The target is a TetR/AcrR family transcriptional regulator from Enterobacterales. Its site is largely helical, with a leucine-rich patch and a loop beside a run of acidic residues.

Target sequence: MARPKSEDKKQALLEAATIAIAHAGIGASTAMIARGARVAEGTLFRYFATKDELLRALYLHLKQLLCQRILGELDLQNSHPKVLLNNIWNSYIDWGMECPDGYRAVCQLEVSDKIDDAIRRQADEQFPELNDLCEQQVRPVFRSDTYRTFGDRMFMALAETTIAFASRDPERASEVKSIGFETMWRALAND

The starting design is an 86-residue minibinder: MSEKEYERLARAVVRHIRRRRERKAEAARTGSELARRIVELYDFLIARQIDFLGGLSPEELAELLQRYLRREITLEELREILRAAA

Modelled complex:
């Protein structure tokens, strides 16, 4: 289906925001973002009434792209749960290596006070399937409201280290991803 | 497995069947390949979570599990029905 012209500009703004946040952090200005999208700053504010609204929309957008990639790359032929989680891990690591601006922008948004629990739930509800797949494999403590965010941050920390090492040493990237997965599995999944 | 854990699993399966139906309708309406893959994912999840053994449609399974969750049948009765449907 062809996109409306207004959606093309919104897409360009989200792409420019990704780059700006990845390099300058949450403090990147709306003027910088508008310039990167080749639109006037006033046009940016027609699509996003405030910078905070833009940051929330960016978070939802990037999470949607990541989830679409992960779900599209799953191999259901070998349906053992550990193998499926290894697929998810590999897709996440590959995404961080291939799309470093998107990966870095998500990481900055995830730890920011601009992304509250309501927005995190909204992102989860766009593609609840990953949570549905993982919920039986995650240790019970990490399924609780108290420690769910802690578990998510542990996953991201292990993935960040894995992405960094795999990116610096392409010859060993497959080995690094495998070691990272086994570390993540033993820390968070325990079976 | 405790009965509390079994009830949690039953609620998950009911939820997965509902989401499967929604994605199946989306795939039919839009032709989305991702929606079709999500239907396959839910088929996998349903089959693995409670040892579903053929003979029941997703809709029939959801109704049966809801009867269990409403206390209309016991866990033993639920297991008997699932075995008989296999």
């Amino acid at each position: 289906m062809a996109r409306p012209k207004s959606e093309d500009k919104k897409q360009a703004l989200l792409e420019a925001a990704t780059i700006a946040i990845a390099h300058a952090g949450i403090g990147a200005s709306t003027a910088m973002i508008a310039r990167g999208a080749r639109v006037a700053e006033g046009t940016l504010f027609r699509y996003f009434a405030t910078k905070d609204e833009l940051l929330r929309a960016l978070y939802l957008h990037l999470k949607q792209l990541l989830c679409q990639r992960i779900l599209g790359e799953l191999d259901l032929q070998n349906s053992h749960p550990k193998v499926l989680l290894n697929n998810i891990w590999n897709s996440y690591i590959d995404w961080g290596m291939e799309c470093p601006d998107g990966y870095r922008a998500v990481c900055q948004l995830e730890v920011s006070d601009k992304i509250d629990d309501a927005i995190r739930r909204q992102a989860d509800e766009q593609f609840p399937e990953l949570n549905d797949l993982c919920e039986q494999q995650v240790r019970p403590v990490f399924r609780s409201d108290t420690y769910r965010t802690f578990g998510d941050r542990m996953f991201m920390a292990l993935a960040e280290t894995t992405i960094a090492f795999a990116s610096r040493d392409p010859e060993r990237a497959s080995e690094v991803k495998s070691i990272g997965f086994e570390t993540m599995w033993r820390a968070l999944a325990n079976d | 497995m405790s009965e509390k854990e079994y009830e949690r699993l039953a609620r998950a399966v009911v939820r997965h069947i509902r989401r499967r139906r929604e994605r199946k309708a989306e795939a039919a309406r839009t032709g989305s390949e991702l929606a079709r893959r999500i239907v396959e994912l839910y088929d996998f999840l349903i089959a693995r979570q409670i040892d579903f053994l053929g003979g029941l449609s997703p809709e029939e399974l959801a109704e049966l599990l809801q009867r269990y969750l409403r206390r209309e049948i016991t866990l033993e009765e639920l297991r008997e029905i699932l075995r008989a449907a296999a």

The binder's first helix presents arginines to the target's Glu129, Asp132 and Glu135. Its second helix lays hydrophobic side chains against the target's Leu71, Leu74, Leu76, Phe127 and Leu133. All structures and effects on binding here are computed, not measured. Each variant mutates the current lead, initially the starting design.

Arg23 to Asn with Phe44 to Asp ranks lower. Asn23 loses arginine's salt bridge to target Glu129 and hydrogen bond to the Gln126 backbone, while Asp44 gives up target Leu84. Either loss could be responsible.

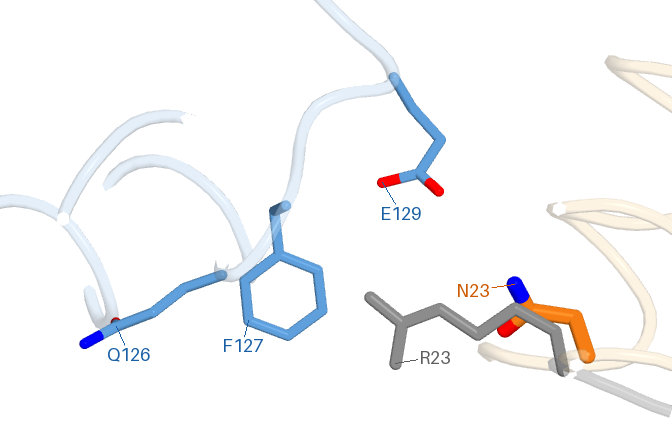
Arg23 to Asn near target Gln126 and Glu129, with the old side chain gray, the new orange and target residues blue. Throughout, dashed lines are the polar contacts of just the one model drawn; the description keeps to bonds found in a majority of the models.

Arg19 to Val with Arg37 to Val is far less likely to bind, by the model, and yields no reliable pose. Valine can reproduce neither Arg19's salt bridge to target Asp132 nor Arg37's hydrogen bond to the backbone of target Leu74.

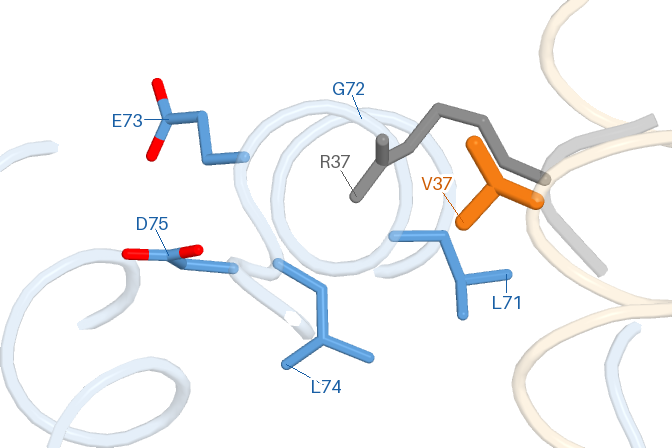
Arg37 to Val beside target Gly72 and Leu74.

Leu34 to Ala with Leu41 to Met ranks lower. Alanine no longer reaches target Gln68, Leu71 and Phe127, and methionine keeps most of leucine's partners but drops target Leu74. Thinner hydrophobic packing is the likely cost.

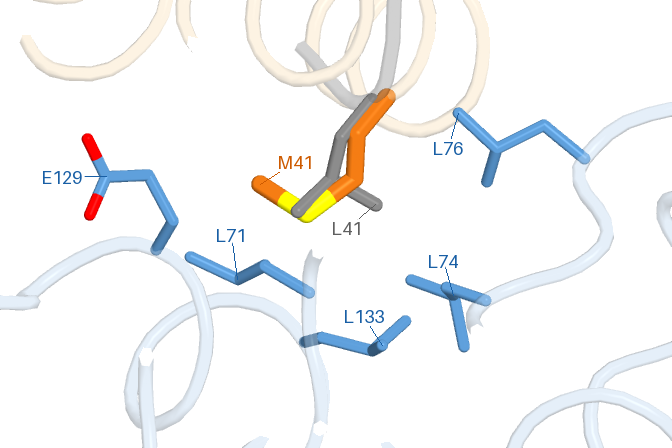
Leu41 to Met among target Leu74, Leu76 and Leu133.

Pairing Leu9 to Ser with Ile38 to His ranks far lower, and the binder cannot be placed confidently. Leu9 only grazes the target, whereas Ile38 rests against target Leu71, Phe127 and Glu129. A polar ring may fit poorly there, though the two mutations are not separated.

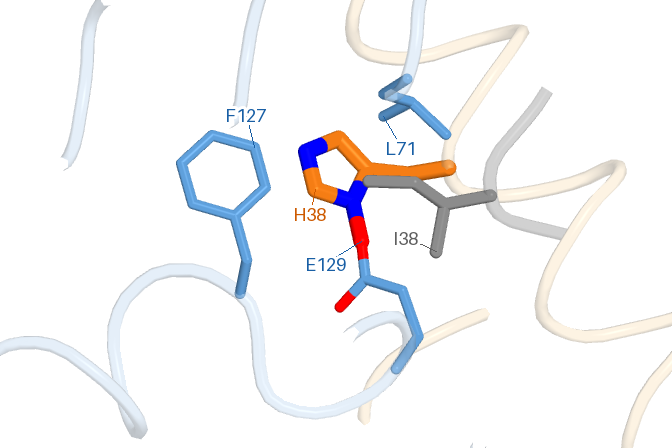
Ile38 to His near target Leu71, Phe127 and Glu129.

Arg37 to Lys with Leu56 to Phe ranks about the same and is not kept. Lysine hydrogen-bonds to the backbone of target Gly72 and Leu74, suggesting that another donor can stand in for arginine. Binder position 56, in a loop, makes no lasting contact either way.

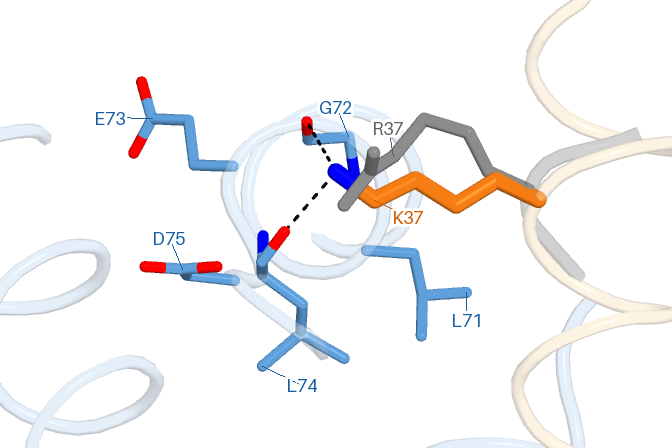
Arg37 to Lys beside target Gly72 and Leu74.

With Arg15 to Val and Gln49 to Arg, the model finds binding less likely. Valine forfeits salt bridges to target Asp132 and Glu135, and the new arginine only brushes target Asp132 and Gln136. Binder Tyr42 and Leu45 also lose hold of Asp132, so the disturbance spreads beyond the mutated positions.

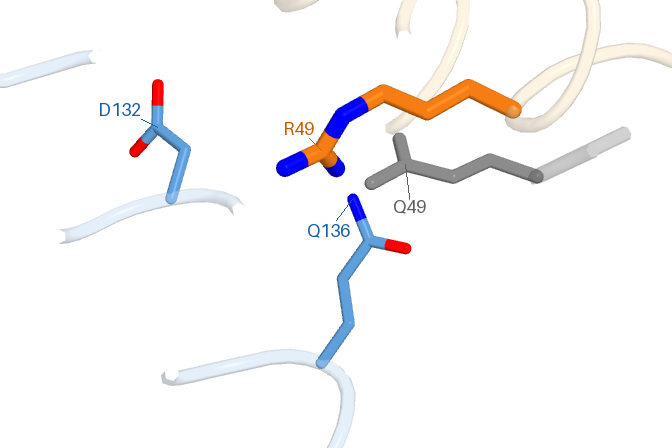
Gln49 to Arg near target Asp132 and Gln136.

Arg23 to Tyr with Arg37 to Phe ranks far lower, leaving no dependable pose. Both rings are uncharged, and phenylalanine's side chain has no donor for the backbone of target Leu74, so lost polar anchoring is a plausible cause.

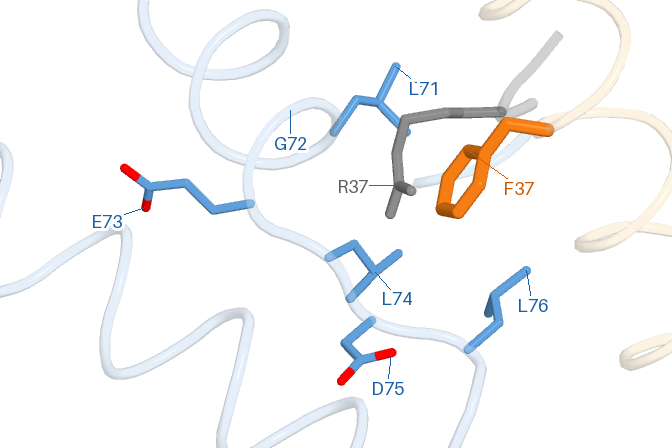
Arg37 to Phe beside target Gly72, Leu74 and Leu76.

Glu40 to Ala with Leu41 to Phe is far less likely to bind, by the model. In the current lead, Glu40 skims target Leu76, while Leu41 nestles among target Leu74, Leu76, Glu129 and Leu133. A ring adds bulk there, but without a trustworthy pose the cause stays open.

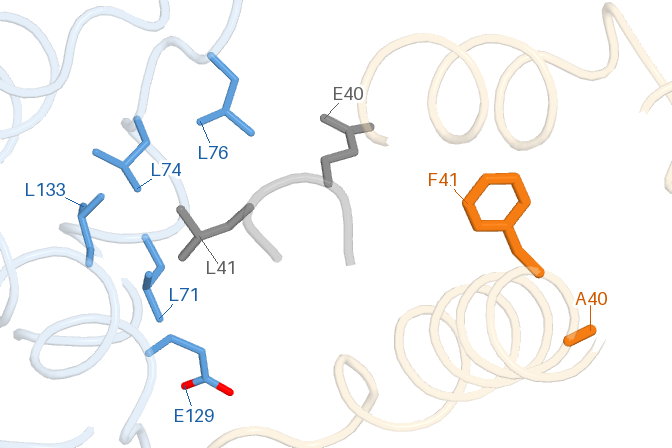
Leu41 to Phe and Glu40 to Ala, overlaid on the current lead's pose, near target Leu74, Leu76 and Leu133.

The variant carrying Arg8 to Glu and Arg37 to Ile ranks far lower and has no convincing placement. Arg8 hydrogen-bonds to target Gln136 but lies near target Arg143, so reversing its charge could ease repulsion. Any such benefit seems outweighed, perhaps because isoleucine removes the donor at binder position 37.

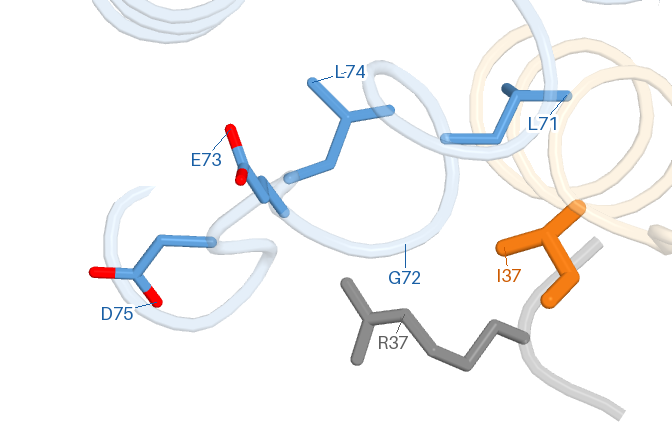
Arg37 to Ile, overlaid on the current lead's pose, beside target Gly72 and Leu74.

Arg23 to Met with Phe44 to Arg leaves the ranking essentially level, and the current lead stays. Met23 loses the salt bridge to target Glu129, but binder Arg19 switches to that glutamate from target Asp132. Arg44 gains a hydrogen bond to the backbone of target Leu76, so gains may offset losses.

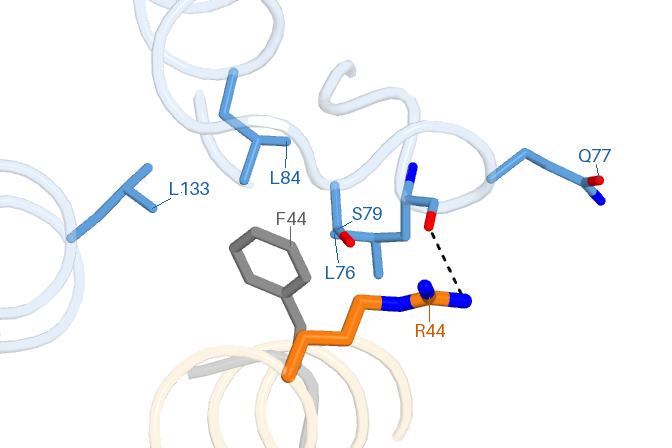
Phe44 to Arg near target Leu76, Ser79 and Leu84.

His16 to Phe with Leu34 to Ser ranks far lower. Phe16 still meets target Asp132 and adds Gln136, but small, polar Ser34 scarcely reaches target Leu71 and Phe127. That lost packing probably matters, although binder Arg15 also loses its salt bridge to target Glu135.

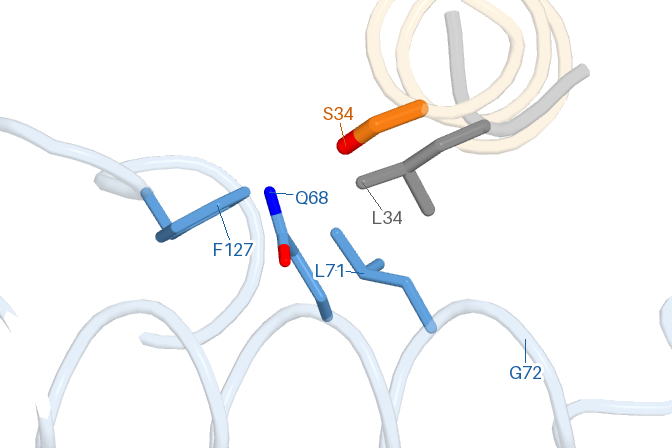
Leu34 to Ser near target Gln68, Leu71 and Phe127.

Arg19 to Glu and Leu34 to Gly together make binding far less likely, by the model, with no credible pose. Glutamate would put negative charge beside target Asp132, while glycine removes a packing side chain and tends to loosen helices.

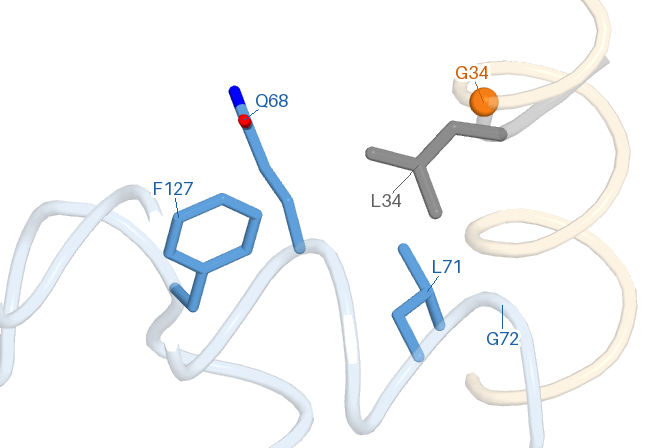
Leu34 to Gly near target Gln68, Leu71 and Phe127.

Arg8 to Gly with Arg23 to His ranks lower. Neither replacement holds a stable contact, so the arginines' bonds to target Gln136, Gln126 and Glu129 disappear. Binder Arg15 also releases target Glu135, and binder Tyr42 shifts its hydrogen bond from target Asp132 to Glu129, suggesting a weakened polar network.

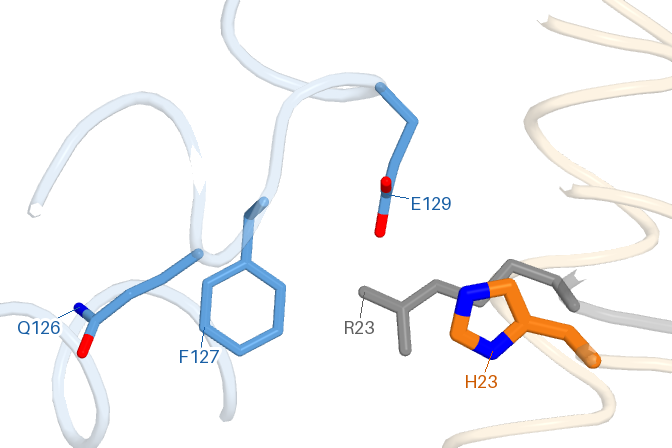
Arg23 to His near target Gln126 and Glu129.

Glu40 to Ser with Phe44 to Lys ranks higher and becomes the current lead. Ser40, like the glutamate, hardly meets target Leu76. Lys44 trades contact with target Leu84 for packing against Leu76 and a hydrogen bond to its backbone, while binder Arg37 gains a bond to the backbone of target Gly72. A flexible donor seems to suit this loop, though serine may share the credit.

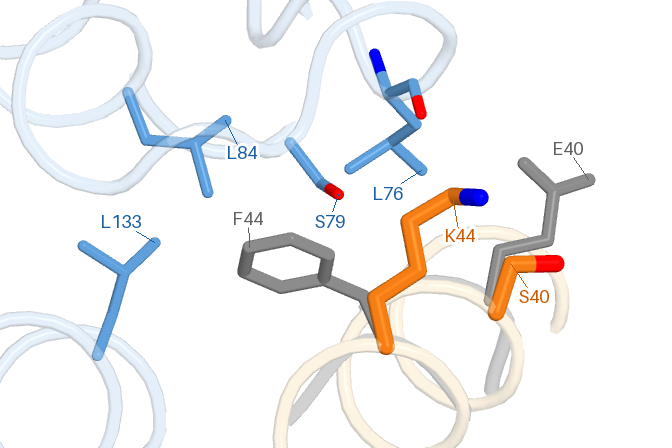
Phe44 to Lys and Glu40 to Ser near target Leu76, Ser79 and Leu84.

Ile17 to Val with Lys44 to Arg ranks about level and is set aside. Binder position 17 has no persistent contact before or after. Arg44 keeps target Ser79 but loses Leu76, so that backbone bond alone may not explain the preceding gain.

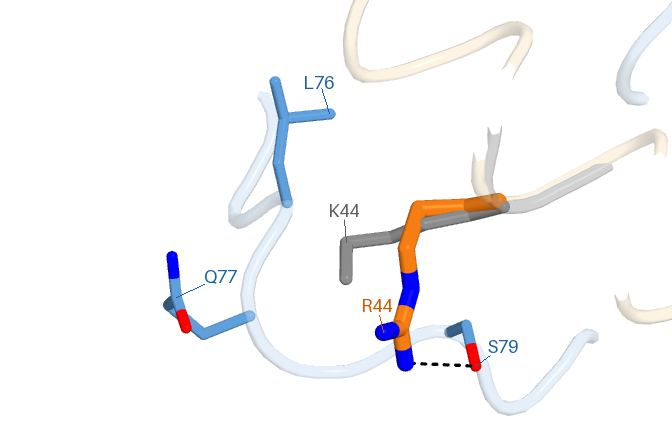
Lys44 to Arg near target Leu76, Gln77 and Ser79.

Arg37 to His with Leu41 to Phe is about as likely to bind, by the model, and the current lead stands. His37 retains the hydrogen bond to the backbone of target Leu74, though not those to Leu71 and Gly72. Phe41 keeps leucine's partners and adds target Glu129, while binder Leu34 and Ile38 slip off target Phe127. The ring is thus tolerated here, and its bulk alone cannot explain the earlier result alongside Glu40 to Ala.

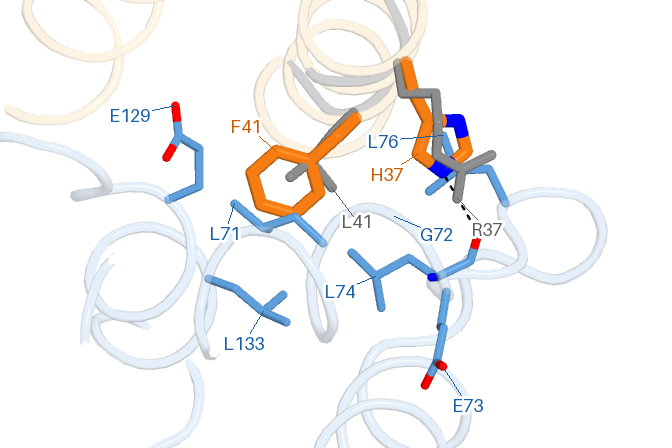
Arg37 to His and Leu41 to Phe near target Leu74, Leu76, Glu129 and Leu133.

Leu9 to Gln with Leu45 to Met ranks higher, and both mutations are kept. Gln9 loses a glancing contact with target Gln136, and Met45 lies against target Asp132 and Leu133 just as leucine does. The contacts do not explain the improvement.

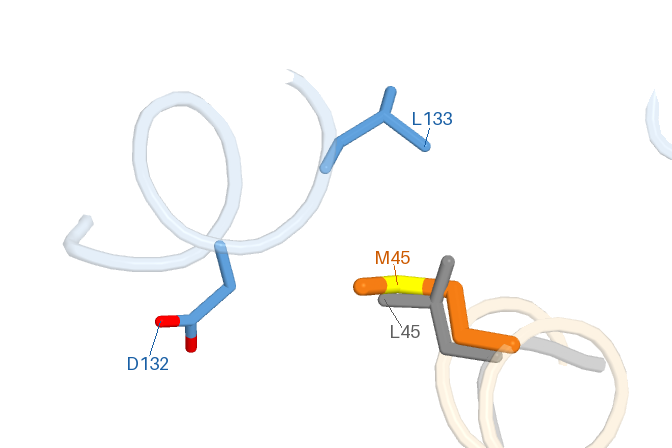
Leu45 to Met against target Asp132 and Leu133.

This variant is the best overall and ranks far higher than the start, with a confidently predicted interface. It carries Leu9 to Gln, Glu40 to Ser, Phe44 to Lys and Leu45 to Met.

Final sequence: MSEKEYERQARAVVRHIRRRRERKAEAARTGSELARRIVSLYDKMIARQIDFLGGLSPEELAELLQRYLRREITLEELREILRAAA

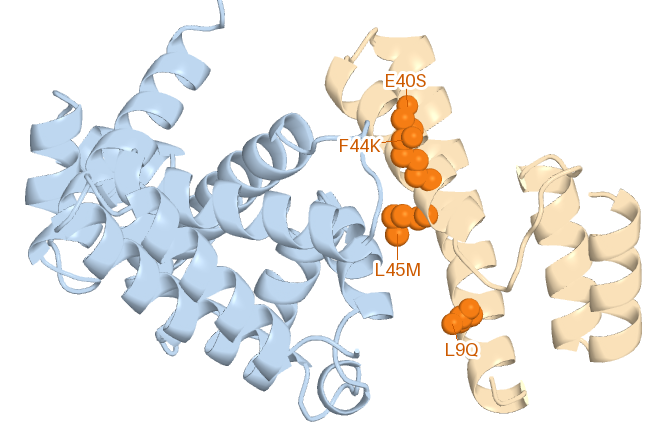
The final complex, with the target pale blue, the binder pale orange and side chains that differ from the start as orange spheres.

Against this target, the predictions favor positive charge facing the acidic helix: binder Arg15, Arg19 and Arg23 pair with target Glu129, Asp132 and Glu135, and binder Tyr42 adds a hydrogen bond to Asp132. They favor substantial hydrophobic side chains at binder positions 34, 38, 41 and 45, covering the target's leucines and Phe127. Along the target backbone from Leu71 to Leu76, they favor hydrogen-bond donors: arginine, lysine or histidine at binder position 37, and lysine or arginine at 44, alongside serine at 40.

The predictions disfavor shrinking binder Leu34, putting a nonpolar side chain at 37 or histidine at 38, placing acids at 19 or 44, and removing the first helix's salt bridges without compensation. Because every mutation is tested with a partner, these preferences for single positions remain inferences.